User: The target is a putative ATP-dependent zinc protease domain-containing protein from Alphaproteobacteria.

Target sequence: MTQKTKLKLPKPELSVIGWMEMVGLPEIGLNSIKAKIDTGARTSALHALNIEPFDQDGETWVRFQAQLSDDAPTQWVETPLHDQRLIKNTSGIPEERYVIRTHIALGSQSWPIAVSLTDRRNMRFPMIVGRSALKKRNIAVHTRRAYLTTAKPNNT

The starting design is a 77-residue minibinder: QFDVLELFFQVQQALEAAQGLDDDEYEDVVDAQIRRVGRMIMRIRRYMRENPGENAEELERMLSFLYSIVMFLFPLQ

How does it sit on the target?

Model: All poses and outcomes here come from structure prediction, with no laboratory measurement behind them. On binder helix 2, D24, E27, D28 and D31 form salt bridges with a basic target patch: loop residue R42 and helical residues R131 and K135. Further along, binder R35 lies against the like-charged target R85, M42 rests on the target's strands at Q84, R85, L86 and E96, and R45 pairs with target E96. From binder helix 3, Y67, M71 and F74 gather around target P94, with F74 also reaching target K88. This design is the initial baseline.

User: Would E27->D with D31->E be worth keeping?

Model: No, predicted binding declines. In the baseline, both helix 2 acids pair with target R42, and E27 also reaches target R131. The mutations preserve charge but shorten one side chain and lengthen the other, so reach may matter. The mutant has no reliable pose to show which is responsible.

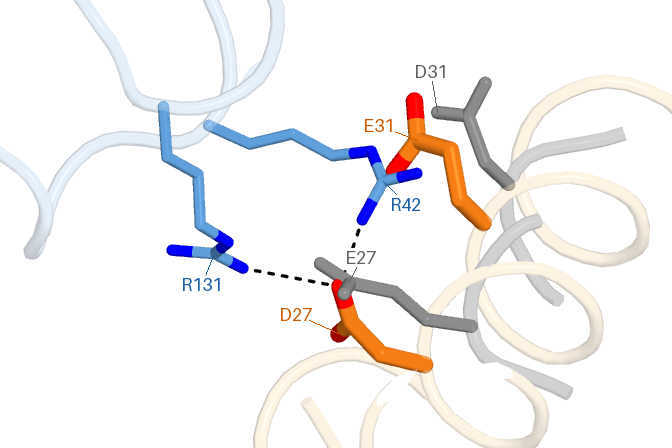
E27->D and D31->E near target R42 and R131, with old side chains gray, new ones orange and target residues blue. Only one of the repeated predictions is pictured each time, with dashes for its possible hydrogen bonds; the text goes by what most predictions agree on, which may be fewer bonds.

User: What do M42->D and F74->W do to target engagement?

Model: They probably weaken it. Binder M42 lies across the target's strands, and F74 covers target K88 and P94. Aspartate puts a charge beside greasy target L86, while tryptophan needs extra room. Either could interfere, but the mutant's placement is too uncertain to tell.

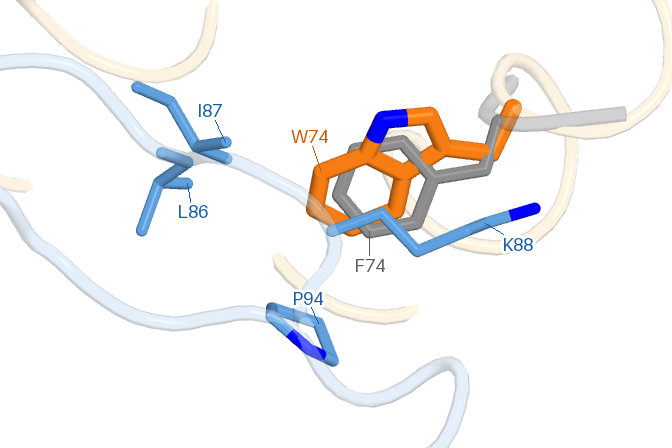
F74->W beside target L86, I87, K88 and P94.

User: Is M62->Q likely to hurt the interaction?

Model: No, it probably stays the same. Neither methionine nor the more polar glutamine keeps a contact with the target from this helix 3 position. The baseline is unchanged.

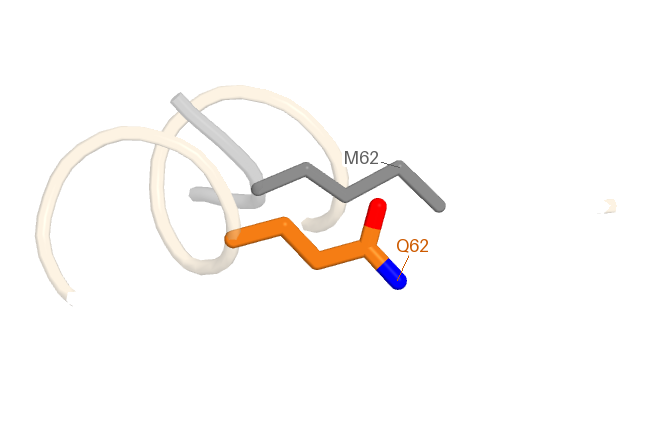
M62->Q, with no target residue near enough to draw.

User: Might a mutant with E27->Q, R35->F and R45->A bind more poorly?

Model: Yes, far poorer binding is expected. These helix 2 mutations remove the charges that pair with target R42, R131 and E96. Losing those bridges plausibly outweighs any relief from removing the positive charge beside target R85, though no dependable pose confirms this.

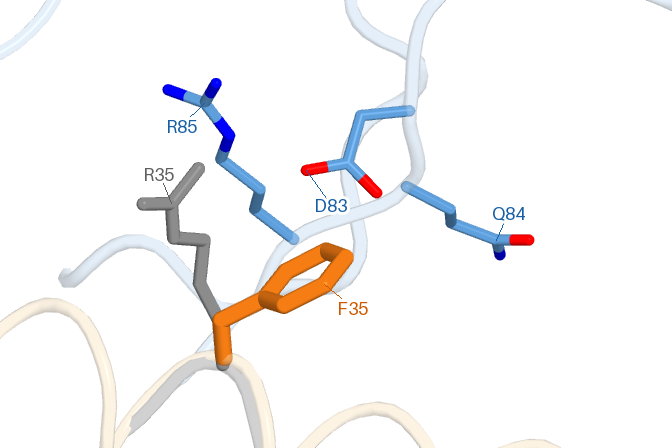
R35->F near target D83, Q84 and R85, with the mutant overlaid on the baseline's pose.

User: Will the target be bound less tightly after E27->D, D31->I and G38->K?

Model: Yes, much less tightly, according to the prediction. Isoleucine cannot replace D31's salt bridge to target R42, and lysine adds bulk and charge where helix 2's G38 just grazes target L86. E27->D keeps its charge. The mutant cannot be placed with confidence, so these are only possible explanations.

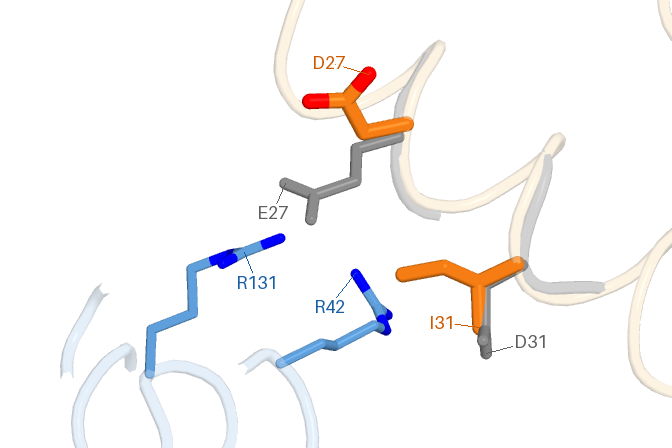
E27->D and D31->I near target R42 and R131, with the mutant superimposed on the baseline's pose.

User: Would E60->Q be worth adopting?

Model: Not especially; predicted binding barely changes. It removes a charge from helix 3, at a position with no lasting target contact before or after.

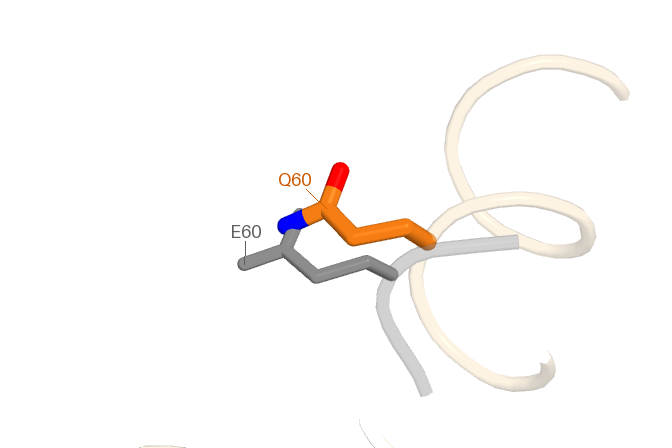
E60->Q, with no target residue within drawing range.

User: What follows for engagement from R35->K with R45->W?

Model: It is probably far weaker. Lysine keeps the positive charge beside target R85, while tryptophan gives up binder R45's salt bridge to target E96 and adds a bulky ring. That seems the likelier problem, but the mutations come together and the pose is unresolved.

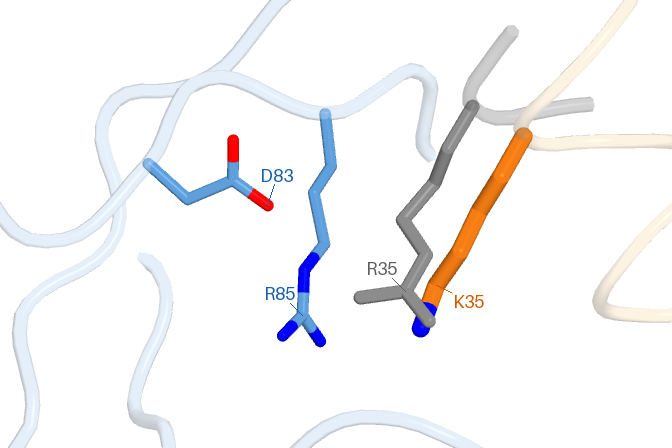
R35->K near target D83 and R85.

User: Are E27->D, M42->F and R45->K together likely to hurt?

Model: No, they are predicted to help, and this mutant becomes the baseline. On helix 2, D27 still bridges to target R42 and R131, and K45 to target E96. Binder F42 covers the same target residues as methionine, Q84, R85, L86 and E96, perhaps more snugly with its flat ring. Binder Y67 also gains a hydrogen bond to target E96.

No single mutation can take the credit. Still, E27->D also appears in two weaker mutants, so their other mutations now look more suspect.

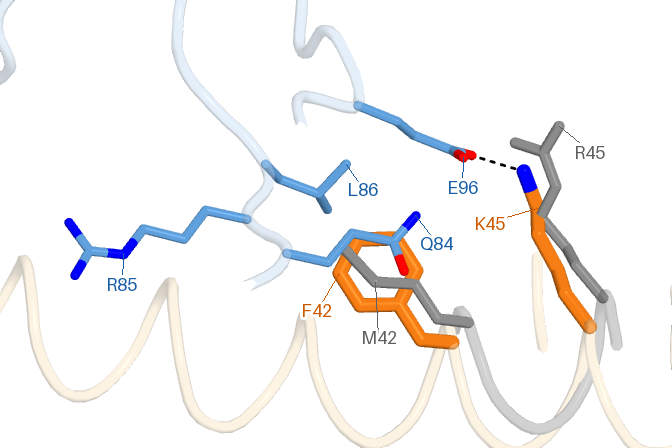
M42->F and R45->K against target Q84, R85, L86 and E96.

User: Might the F9->R mutant bind more poorly?

Model: No, it is expected to bind better, and R9 joins the baseline. An aromatic side chain on helix 1 becomes a charged one, but neither holds a contact with the target, so the contacts leave the gain unexplained.

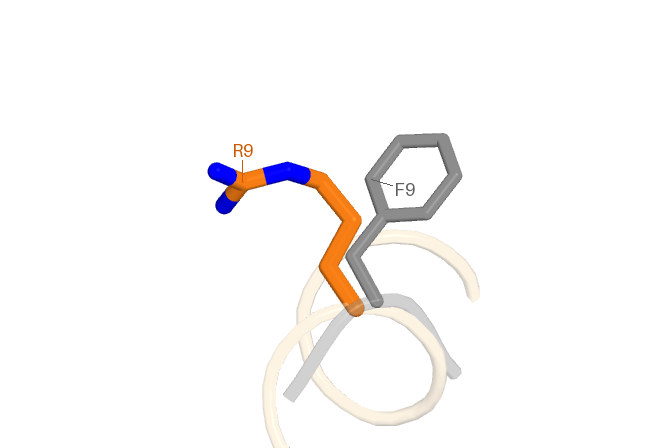
F9->R, with no target residue close enough to show.

User: Will the target be held less tightly after R43->A and P75->S?

Model: No, the prediction says more tightly, and both mutations enter the baseline. Neither position touches the target consistently, before or after. Alanine suits helix 2, and replacing proline may relax helix 3 beside binder F74, but that is conjecture and the two effects cannot be separated.

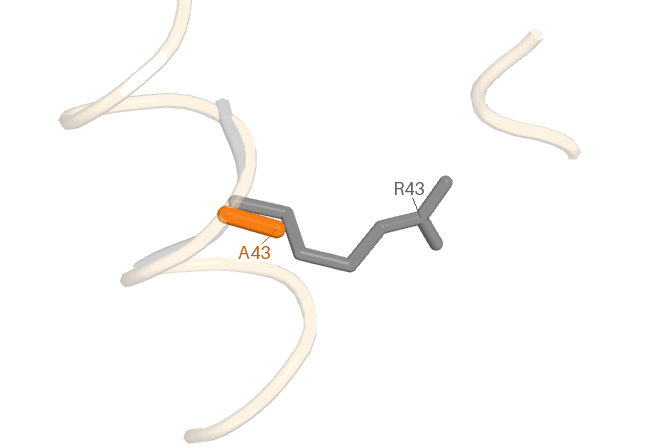
R43->A, with no target residue in range to draw.

User: Would D27->N be worth keeping?

Model: No, computed binding declines, so D27 stays. Asparagine is similar in size but neutral: it loses the bridges to target R42 and R131 and only brushes R42. Binder D28 also loses its bridge to that arginine and D31 its packing against it, although binder Q77 now touches it. This lone mutation suggests that the negative charge helps organize the whole acidic cluster.

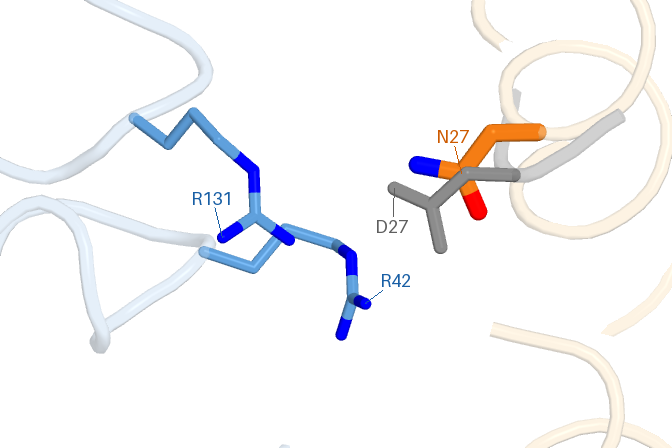
D27->N beside target R42 and R131.

User: What is the consequence of G38->A for engagement?

Model: Probably no change, and the baseline keeps glycine. The added methyl group turns a glancing touch on target L86 into real packing, but binder Y67 loses its hydrogen bond to target E96. The two may offset each other.

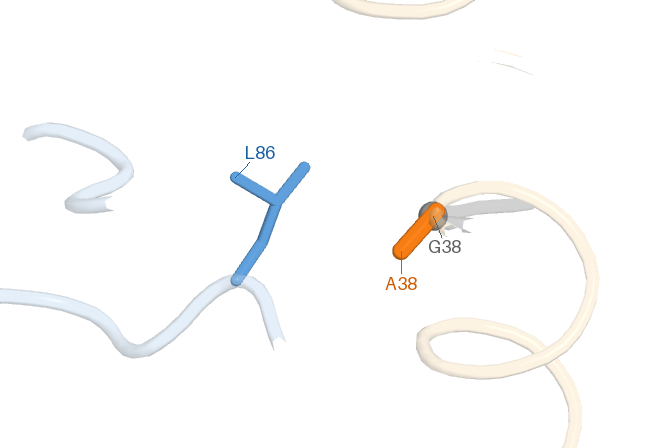
G38->A next to target L86.

User: Are E6->K and Q19->R likely to hurt?

Model: No, the interaction probably stays the same, and neither is adopted. They make helix 1 and a binder loop more positive, but neither the old nor the new side chains settle against the target.

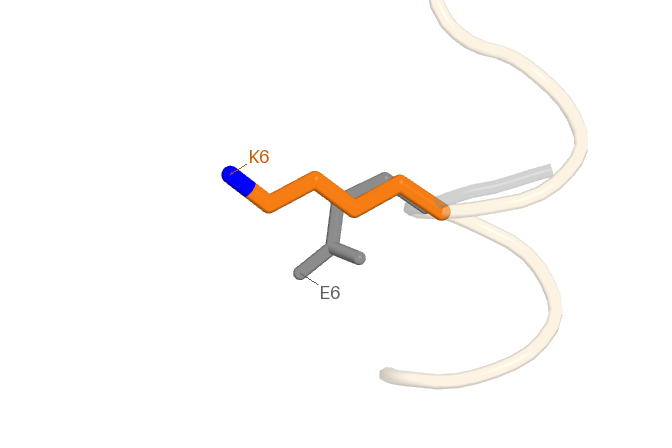
E6->K, with no target residue near enough to appear.

User: Might G38->N, F42->V and Y67->W give poorer binding?

Model: Yes, much poorer binding is expected. Binder N38 packs against target L86 and hydrogen bonds to target E96 and the backbone of Q84, and binder F74 gains contact with L86. But the small V42 only skims target Q84 and E96, giving up the phenylalanine's broad coverage. Binder W67 still rests on target L86 and P94 but loses tyrosine's hydrogen bond to E96.

Binder K45's bridge to target E96 and V70's packing on target P94 also disappear. The new polar contacts apparently cannot make up for these losses, though no one mutation is isolated.

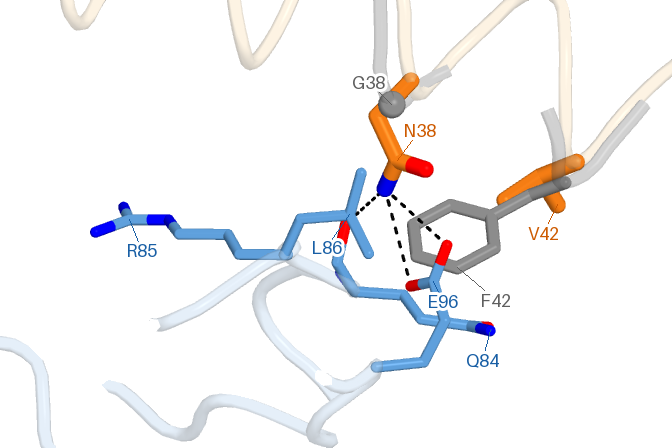
F42->V and G38->N against target Q84, R85, L86 and E96.

User: Will the target be bound less tightly after F42->R and S75->D?

Model: Yes, far less tightly in the prediction. The binder's new arginine bridges to target E96 and hydrogen bonds to the backbone of target Q84, but drops the ring's packing on target R85 and L86. Binder K45 and Y67 lose their bonds to E96, and Y67 leaves L86, so the arginine may simply displace existing partners. On helix 3, D75 makes only faint contact with target K88, and its share of the loss is unknown.

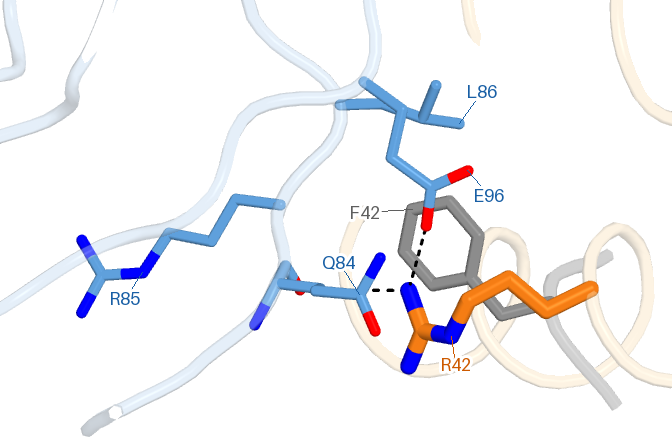
F42->R against target Q84, R85, L86 and E96.

User: Would E6->K with M62->Q be worth adopting?

Model: Not especially; modelled binding hardly moves. These helix 1 and helix 3 positions make no stable target contact in either form, and the result agrees with the earlier mutants carrying each mutation.

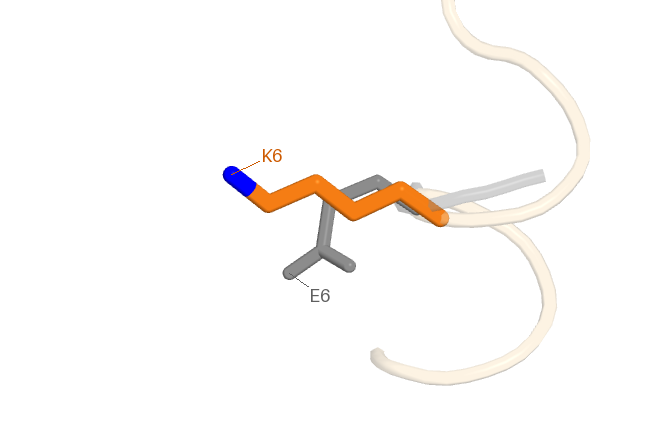
E6->K, with no target residue close enough to include.

User: What does N51->H do to engagement?

Model: Probably nothing, so the baseline stands. The position lies in a binder loop, where neither the amide nor the imidazole ring has a regular partner on the target.

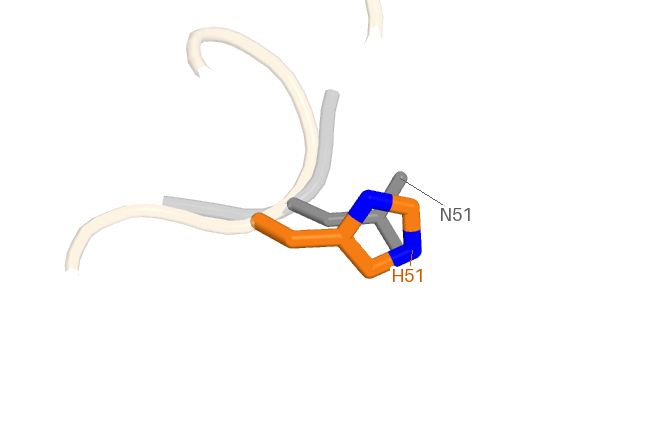
N51->H, with no target residue nearby to draw.

User: Is F74->T likely to hurt the interaction?

Model: Yes, it is predicted to hurt it badly. From helix 3, phenylalanine spans target I87, K88 and P94, whereas the short, polar threonine reaches only K88. Binder Y67 also comes off target P94. With just one mutation involved, this suggests that the ring both covers nonpolar surface and keeps its neighbor seated.

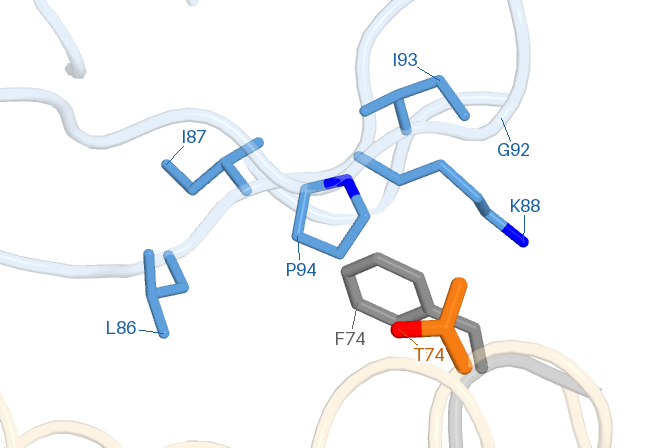
F74->T beside target L86, I87, K88 and P94.

User: Which design is best overall, and what does this target want from a binder?

Model: The best carries F9->R, E27->D, M42->F, R43->A, R45->K and P75->S. It is predicted to bind far better than the start, with a confidently modelled interface.

Its sequence is: QFDVLELFRQVQQALEAAQGLDDDEYDDVVDAQIRRVGRMIFAIKRYMRENPGENAEELERMLSFLYSIVMFLFSLQ

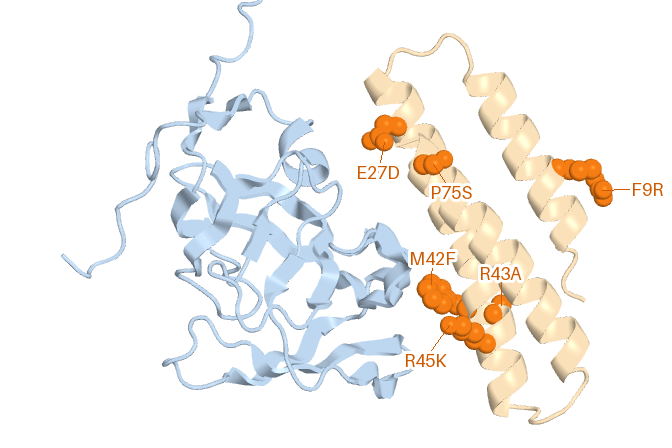
The final complex, with the target pale blue, the binder pale orange and side chains that differ from the start as orange spheres.

The predictions favor acids at binder positions 24, 27, 28 and 31, facing target R42, R131 and K135. The evidence for charge is clearest at 27, where even a similarly sized amide falls short.

On the target's strands, they favor broad hydrophobic side chains: binder F42 over target Q84, R85, L86 and E96, and binder F74 over target I87, K88 and P94. Binder Y67, V70 and M71 complete the packing around target P94. Target E96 is well served by a positive residue at binder 45 and the hydroxyl of binder Y67. Binder 38 tolerates glycine or alanine, and binder R35 remains beside target R85 despite their like charges.

The predictions argue against neutralizing binder 27 or shrinking 74. Less directly, since other mutations come along, they also discourage small or charged residues at 42, uncharged ones at 45, and trading packing for extra polar bonds. Mutations away from the interface mostly change little, though those at binder 9 and at 43 with 75 bring predicted gains that the contacts do not explain.